The starting design is an antibody Fv that sits across a mostly helical surface of a phage major capsid protein from Candidatus Accumulibacter, with both chains making contact.

Target sequence: MSKHLCELQARKTTLVKEARSLTDPAASKKRDLTDEEVSAFDALRTRIDASSVAIGREAALIADENR

Starting design: VH: EVKLEESGAELVRPGASVTLSCAASGYTFTDYSIHWVKQPPVGGLEWIGTLNTGDGDTAYNQNFKGRATLTADKSSSTAYMELRSLTSEDSAVYYCTRGPRGGGGIISLSSLDYWGQGTSVTVSS VL: DIQMTQSPSSLSASLGGKVTITCQSSQDVGKMVGWYQHKPGKGPRLLIHYASKLGPDIPSRFSGSGSGRDYSFSISNLEPEDTATYYCLQLLLKEATFGAGTKLELK

This is the structural model for those sequences.
Amino acid sequence: MSKHLCELQARKTTLVKEARSLTDPAASKKRDLTDEEVSAFDALRTRIDASSVAIGREAALIADENR
Amino acid sequence: EVKLEESGAELVRPGASVTLSCAASGYTFTDYSIHWVKQPPVGGLEWIGTLNTGDGDTAYNQNFKGRATLTADKSSSTAYMELRSLTSEDSAVYYCTRGPRGGGGIISLSSLDYWGQGTSVTVSS
Amino acid sequence: DIQMTQSPSSLSASLGGKVTITCQSSQDVGKMVGWYQHKPGKGPRLLIHYASKLGPDIPSRFSGSGSGRDYSFSISNLEPEDTATYYCLQLLLKEATFGAGTKLELK
């Protein structure tokens, strides 16, 4: 039950940290993202959005079970 | 010259564990990730996992989660993979390879650019 | 959870010819695709990264293209040394998936 939700949340946290690893170096040097950094970031964003949906579904089921 | 030197061949029993090493030289070890890849005797390459040698973060292929542990020793620039609960299906050649750790690096974000020579693991009774 | 479907699983080709291998990802991977050559007894060799860019010291007879979910890799002017197994790899930092591989034989 809560083990599955924790796993989903941990995956999302990892994806967000990876997205930061793409943007932080550019921000630190006050430069634009490269084409590869943009492409990698956009791909990560899609995966982050999907993980948020999965988290929402699991949380809703848990709430239903606790009624 | 970038070099990844892997440890020697291993012969192990089913149920045992093995630890493989990957000694890096010719570059700043903590600026890159180390990935591990399995080549079974039959079939294709399989990604095992990655280690960010700078901060110690790891990620694993679901097929190896709970059985593989990736670590590194920064002072010796050496990465390690422990593989536990071995079966005959784990008999394979295992590679370490260098990858990107994030943005701003020299290496392409989509590349594993240098590879070790591989370590043969044979699991037999 | 990304799958990489690589085709064909094997092929034979003539010296001096051209071959094309494809990979389709289960979702958009943003050109985060590389192509690797693997020969028995040796570690894999990076040929192409970012879908279409040559790796260091790789001859221009190797090429790649694609975007979104669909990626192609070609070898022109085939040489005997091109006998190998070829893999696509999607790599996005902490997630990576190889295609099943394509065994190329020269006849």

Residues are numbered sequentially along each chain, not by an antibody convention. Heavy-chain D57 forms a salt bridge with target K17, and CDR-H3 reaches target S21, L22, E36 and E37. Light-chain M32 and Y50 cover the target from D35 to A40. In CDR-L3, light-chain L92 and L93 supply hydrophobic contacts, while E95 pairs with target R11 and R47.

Every structure here is a model, and every gain, loss or tie is calculated rather than measured. Each mutant is made from, and compared with, the best design up to that point, called the incumbent.

The first mutant, heavy-chain S33F in CDR-H1, is a better predicted binder. The serine has no steady contact, and the phenylalanine only grazes target E18. Elsewhere, light-chain K53 and K94 gain salt bridges with target E36 and E18 respectively, while CDR-H3 loses some contacts. The benefit may therefore be indirect. This mutant becomes the incumbent.

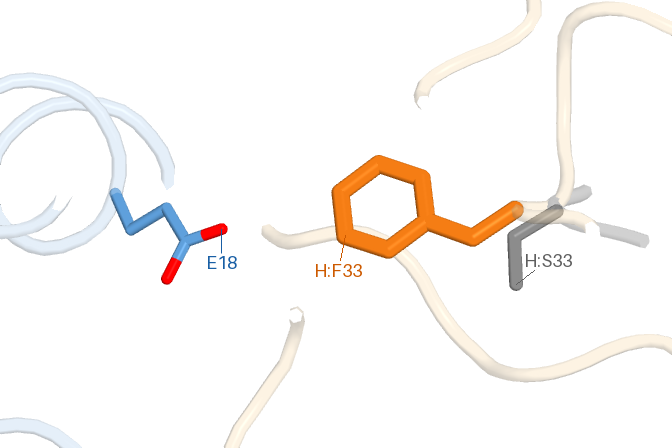
Heavy-chain S33F beside target E18, with the old side chain gray, the new one orange and the target blue. In every panel, a dashed line is a polar contact in that particular model; the description keeps to bonds found in a majority of the models.

With heavy-chain F33L and light-chain G30H and L92I together, predicted affinity rises. In CDR-L1, where glycine only skims target S39, histidine makes a backbone hydrogen bond to it and lies against S39, D42 and A43. Light-chain I92 keeps the leucine's contacts with target A43, L44 and R47 but gives up A40, and heavy-chain L33 makes no steady contact. The histidine's added surface is a plausible cause, though no change is tested alone. All three are carried forward.

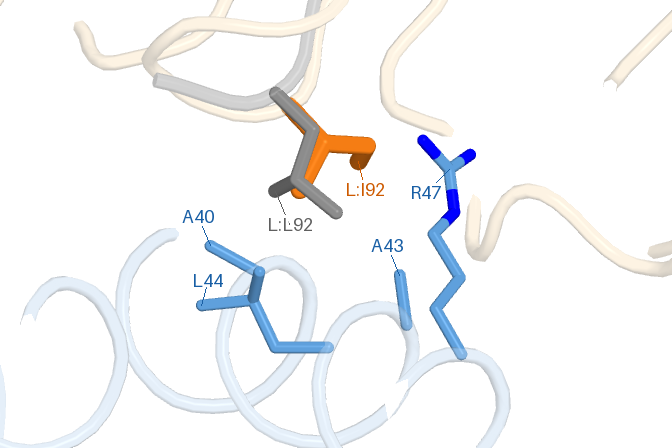
Light-chain L92I with target A40, A43, L44 and R47.

Heavy-chain L109N with light-chain K53N gives a much poorer predicted binder. The leucine, in CDR-H3, rests against target E36 and E37 and hydrogen-bonds to E36 through its backbone; asparagine hardly reaches E36. In CDR-L2, the neutral replacement for lysine loses the salt bridge to that same glutamate. Both changes loosen the hold on target E36, which probably explains the loss, and neither is kept.

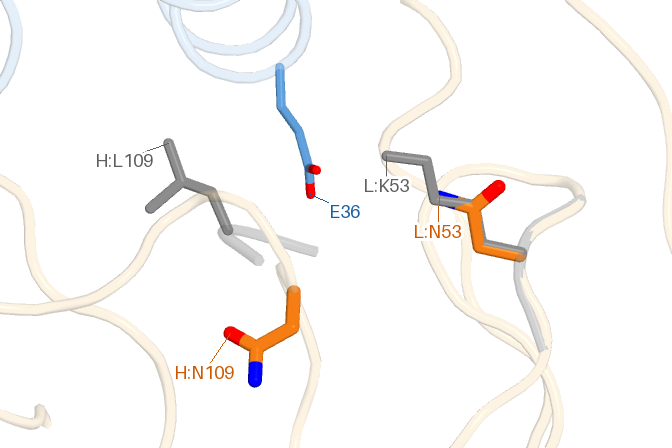
Heavy-chain L109N and light-chain K53N near target E36, with the old binder laid onto the new pose.

Predicted affinity falls sharply when heavy-chain D57E is paired with light-chain M32Y. In the incumbent, the aspartate pairs with target K17 and the methionine lies over target S39 and A40. The mutant cannot be placed reliably on the target, so its contacts offer no explanation. A rigid ring may fit poorly where a flexible methionine sits, but that is conjecture.

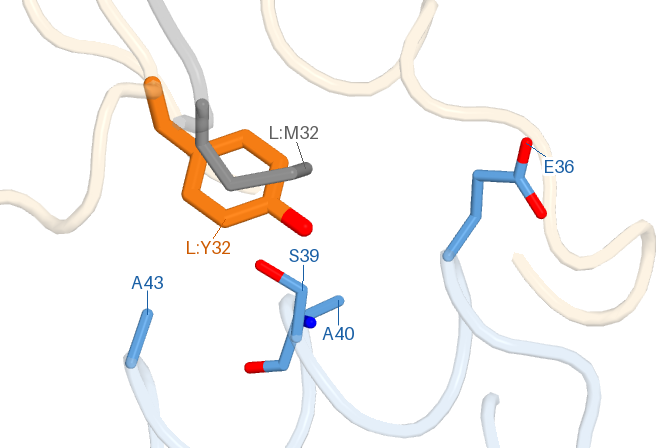
Light-chain M32Y with target E36, S39, A40 and A43.

The mutant combining heavy-chain G102M and I107V with light-chain M32G is a far poorer predicted binder. In CDR-H3, M102 and V107 make firmer contact than their predecessors, with target L22 and with E36 and E37 respectively. However, light-chain G32 leaves target S39 and A40 without the methionine's cover, the pose shifts, and heavy-chain G103 loses its backbone hydrogen bond to target S21. New local contacts evidently need not compensate for a disturbed interface.

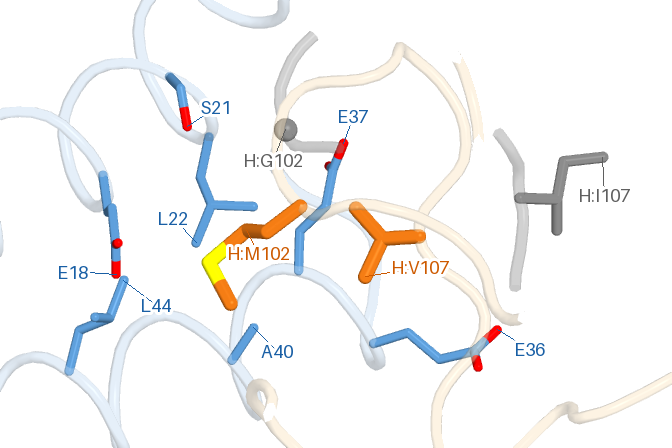
Heavy-chain G102M and I107V among target S21, L22, E36 and E37.

Heavy-chain L33F with light-chain K94S raises predicted affinity. The restored phenylalanine again brushes target E18. The serine gives up the lysine's salt bridge with E18 and its contact with target T14, but hydrogen-bonds to E18 through both backbone and side chain. Heavy-chain D57 now hydrogen-bonds to T14, and heavy-chain R101 gains a backbone bond to target S21. The smaller residue may let its neighbors settle closer, although the two changes share the credit. This mutant is the new incumbent.

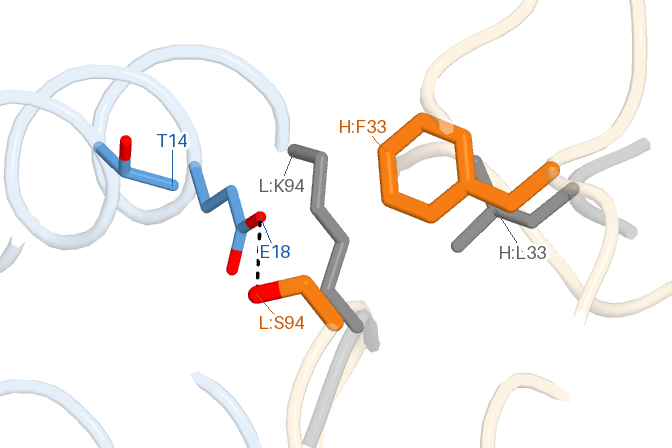
Light-chain K94S and heavy-chain L33F with target T14 and E18.

Light-chain M32I, made alone, lowers predicted affinity. Isoleucine touches the same target residues as methionine, S39 and A40, and heavy-chain L109 even gains contact with target L22. The contacts do not explain the loss, though an unbranched, flexible side chain may fit this spot more closely. Methionine stays.

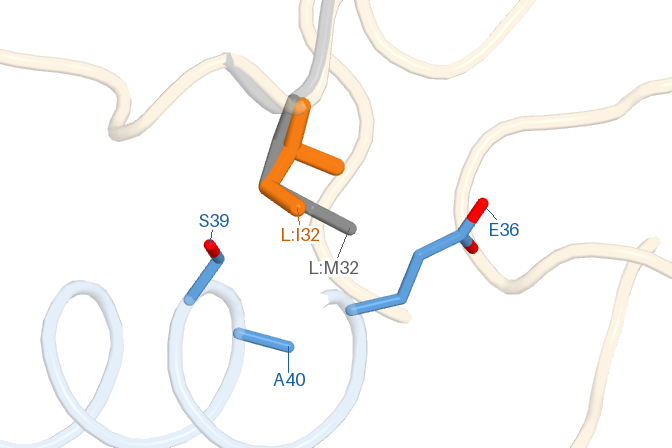
Light-chain M32I with target E36, S39 and A40.

Heavy-chain D57S plus light-chain Q90T yields a poorer predicted binder. In CDR-H2, serine retains neither the aspartate's salt bridge with target K17 nor its hydrogen bond to target T14. In CDR-L3, threonine is apparently too short to keep the glutamine's hydrogen bond to target R47. Either loss could be responsible, and the incumbent stands.

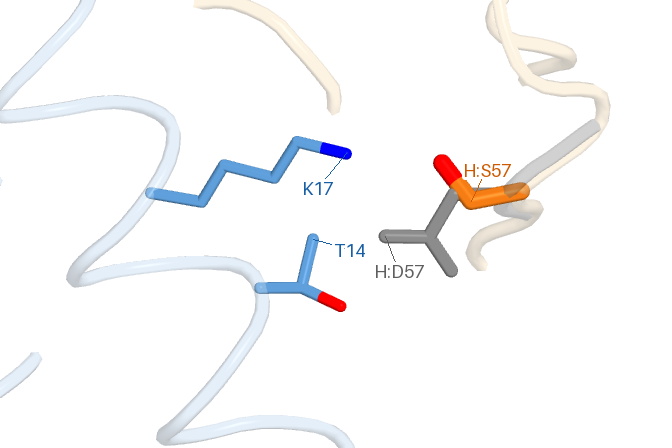
Heavy-chain D57S with target T14 and K17.

For light-chain S94F, predicted affinity falls. The ring lies against target T14 and E18, but both the backbone and side-chain hydrogen bonds to E18 disappear. Heavy-chain R101 and G104 also lose their backbone bonds to target S21 and E37. Hydrophobic bulk seems a poor exchange for a small donor beside this carboxylate.

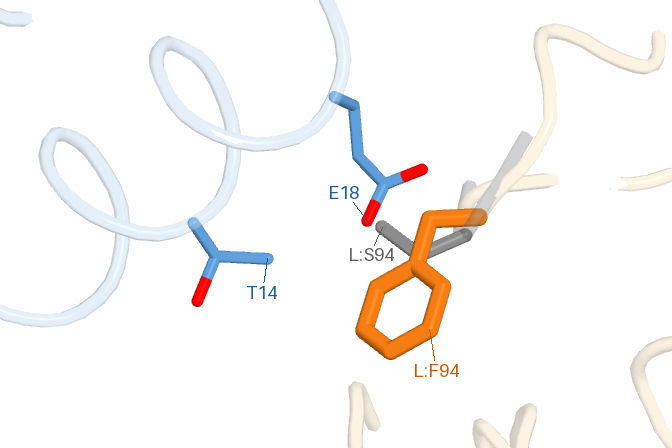
Light-chain S94F with target T14 and E18.

Heavy-chain G102S with light-chain Y50F and S94R makes a much poorer predicted binder. Heavy-chain S102 adds a hydrogen bond to target S21. Light-chain F50 keeps the tyrosine's packing but, lacking the hydroxyl, no longer hydrogen-bonds to target S39 or the backbone of D35. Light-chain R94 trades the serine's hydrogen bonds for a salt bridge with target E18, and heavy-chain D57 loses target T14. The blame cannot be assigned to one change.

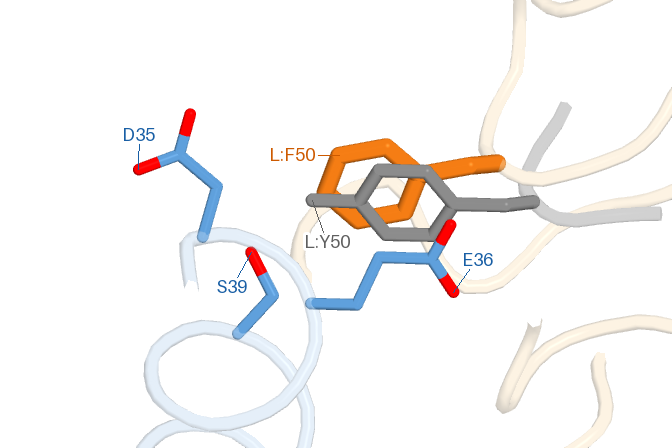
Light-chain Y50F with target D35, E36 and S39.

Predicted affinity drops steeply with heavy-chain D57E and G102L. The longer glutamate still pairs with target K17 but loses T14. The leucine presses against target S21 and L22, which glycine only skims, while heavy-chain R101, G103 and G104 lose their backbone bonds to target S21 and E37. Matching the charge may not be enough at position 57, and bulk at 102 may displace the loop.

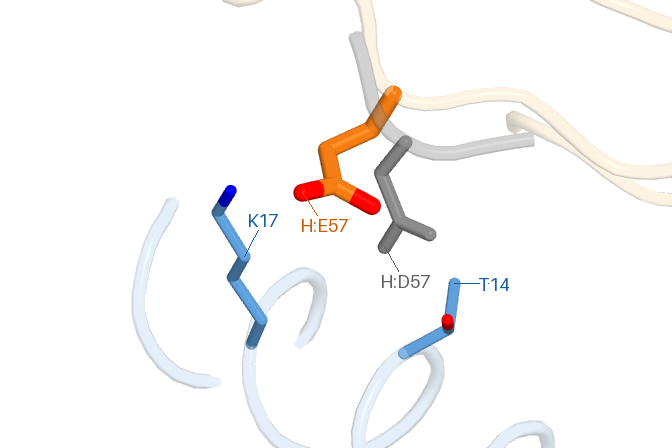
Heavy-chain D57E with target T14 and K17.

Pairing heavy-chain G102S with light-chain S94N also produces a far poorer predicted binder. The new serine hydrogen-bonds to the backbone of target S21, yet the same CDR-H3 backbone bonds vanish. The asparagine touches target E18 without the hydrogen bonds of the serine it replaces, suggesting that polarity alone is insufficient there. The incumbent is retained.

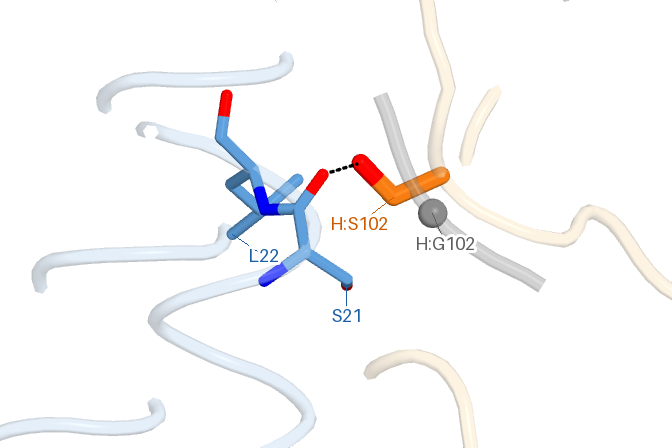
Heavy-chain G102S with target S21 and L22.

Heavy-chain F33K and G102S with light-chain H30Y leave predicted affinity essentially unchanged. The lysine forms a salt bridge with target E18, and the serine rests against target S21. The tyrosine preserves the histidine's contacts and adds a hydrogen bond to target T46. Against this, heavy-chain D57 loses T14 and its packing against K17 on the target, so gains and losses may cancel. G102S is thus not always accompanied by a net loss. None of these changes is carried forward.

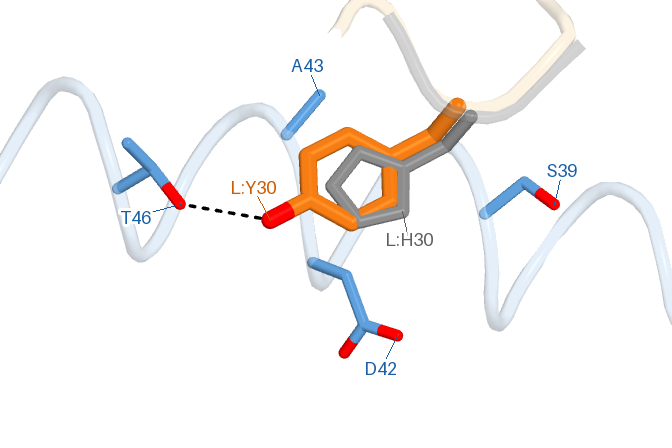
Light-chain H30Y with target S39, D42, A43 and T46.

The CDR-H2 mutant heavy-chain N52W is a poorer predicted binder. Asparagine only grazes target K17, whereas tryptophan spreads over target T14 and E18. Nearby, heavy-chain D57 loses its hydrogen bond to T14 and its packing against T14 and K17. The large ring probably crowds out a more useful neighbor.

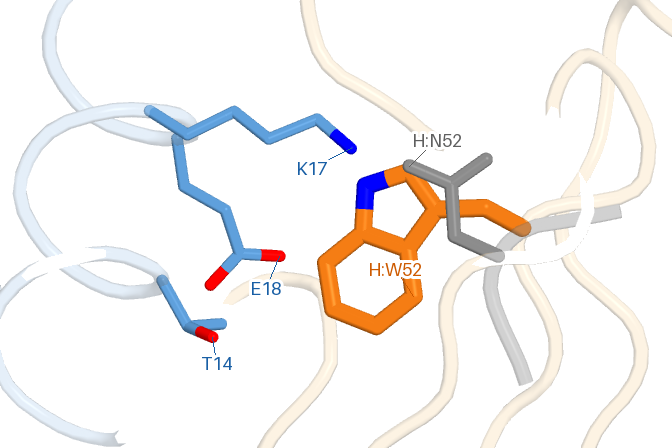
Heavy-chain N52W with target T14, K17 and E18.

With light-chain L93E, predicted affinity falls. Leucine lies against target E18 and L22; glutamate loses L22 and brings a negative charge close to E18. CDR-H3 backbone bonds to target S21 and E37 go too. Charge repulsion and lost hydrophobic contact are the likely causes.

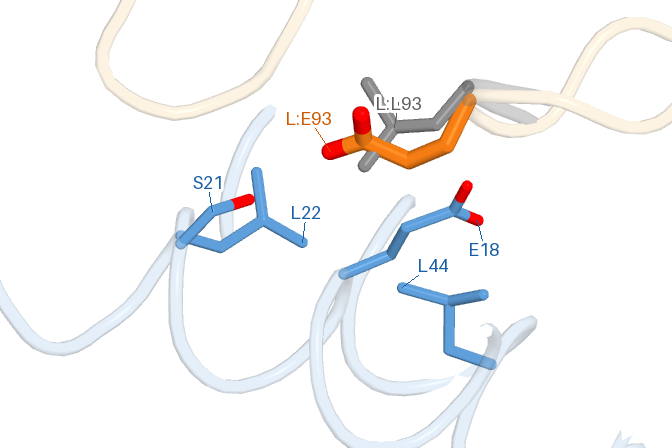
Light-chain L93E with target E18, S21, L22 and L44.

The best design overall is the sixth mutant, which carries heavy-chain S33F and light-chain G30H, L92I and K94S. It is a far better predicted binder than the start, and its interface is modelled with confidence.

Final design: VH: EVKLEESGAELVRPGASVTLSCAASGYTFTDYFIHWVKQPPVGGLEWIGTLNTGDGDTAYNQNFKGRATLTADKSSSTAYMELRSLTSEDSAVYYCTRGPRGGGGIISLSSLDYWGQGTSVTVSS VL: DIQMTQSPSSLSASLGGKVTITCQSSQDVHKMVGWYQHKPGKGPRLLIHYASKLGPDIPSRFSGSGSGRDYSFSISNLEPEDTATYYCLQLILSEATFGAGTKLELK

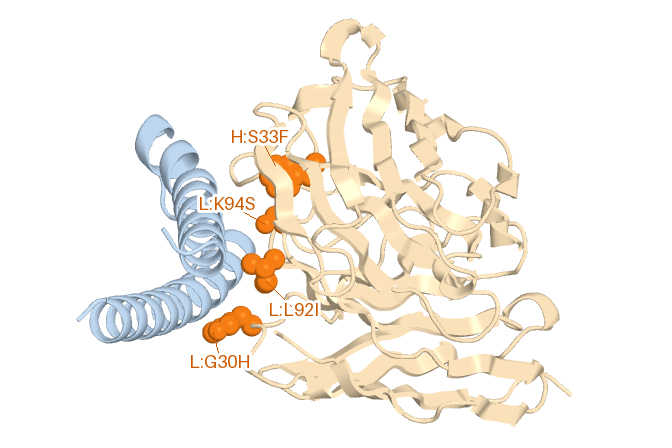
The final complex, with the target pale blue, the binder pale orange and the side chains that differ from the start as orange spheres.

Against this target, the predictions favor acidic side chains facing its basic residues: heavy-chain D55 and D57 at K17, with D57 also reaching T14, and light-chain E95 at R11 and R47, supported by light-chain Q90. Beside target E18, they favor a small hydrogen-bond donor at light-chain 94 and a hydrophobic residue at 93, with phenylalanine nearby at heavy-chain 33. Target D35 to S39 is held by heavy-chain L109, the charge of light-chain K53 and the hydroxyl of light-chain Y50. Further along that helix, the preferred light-chain residues are a flexible methionine at 32, a ring at 30 and an aliphatic side chain at 92.

The predictions disfavor an acid at light-chain 93, bulk at light-chain 94 or heavy-chain 52, and branching at light-chain 32. On the evidence of combined changes only, they also favor leaving heavy-chain D57 and G102 alone. Above all, they argue against adding a contact at the expense of existing hydrogen bonds, especially those from the CDR-H3 backbone to target S21 and E37.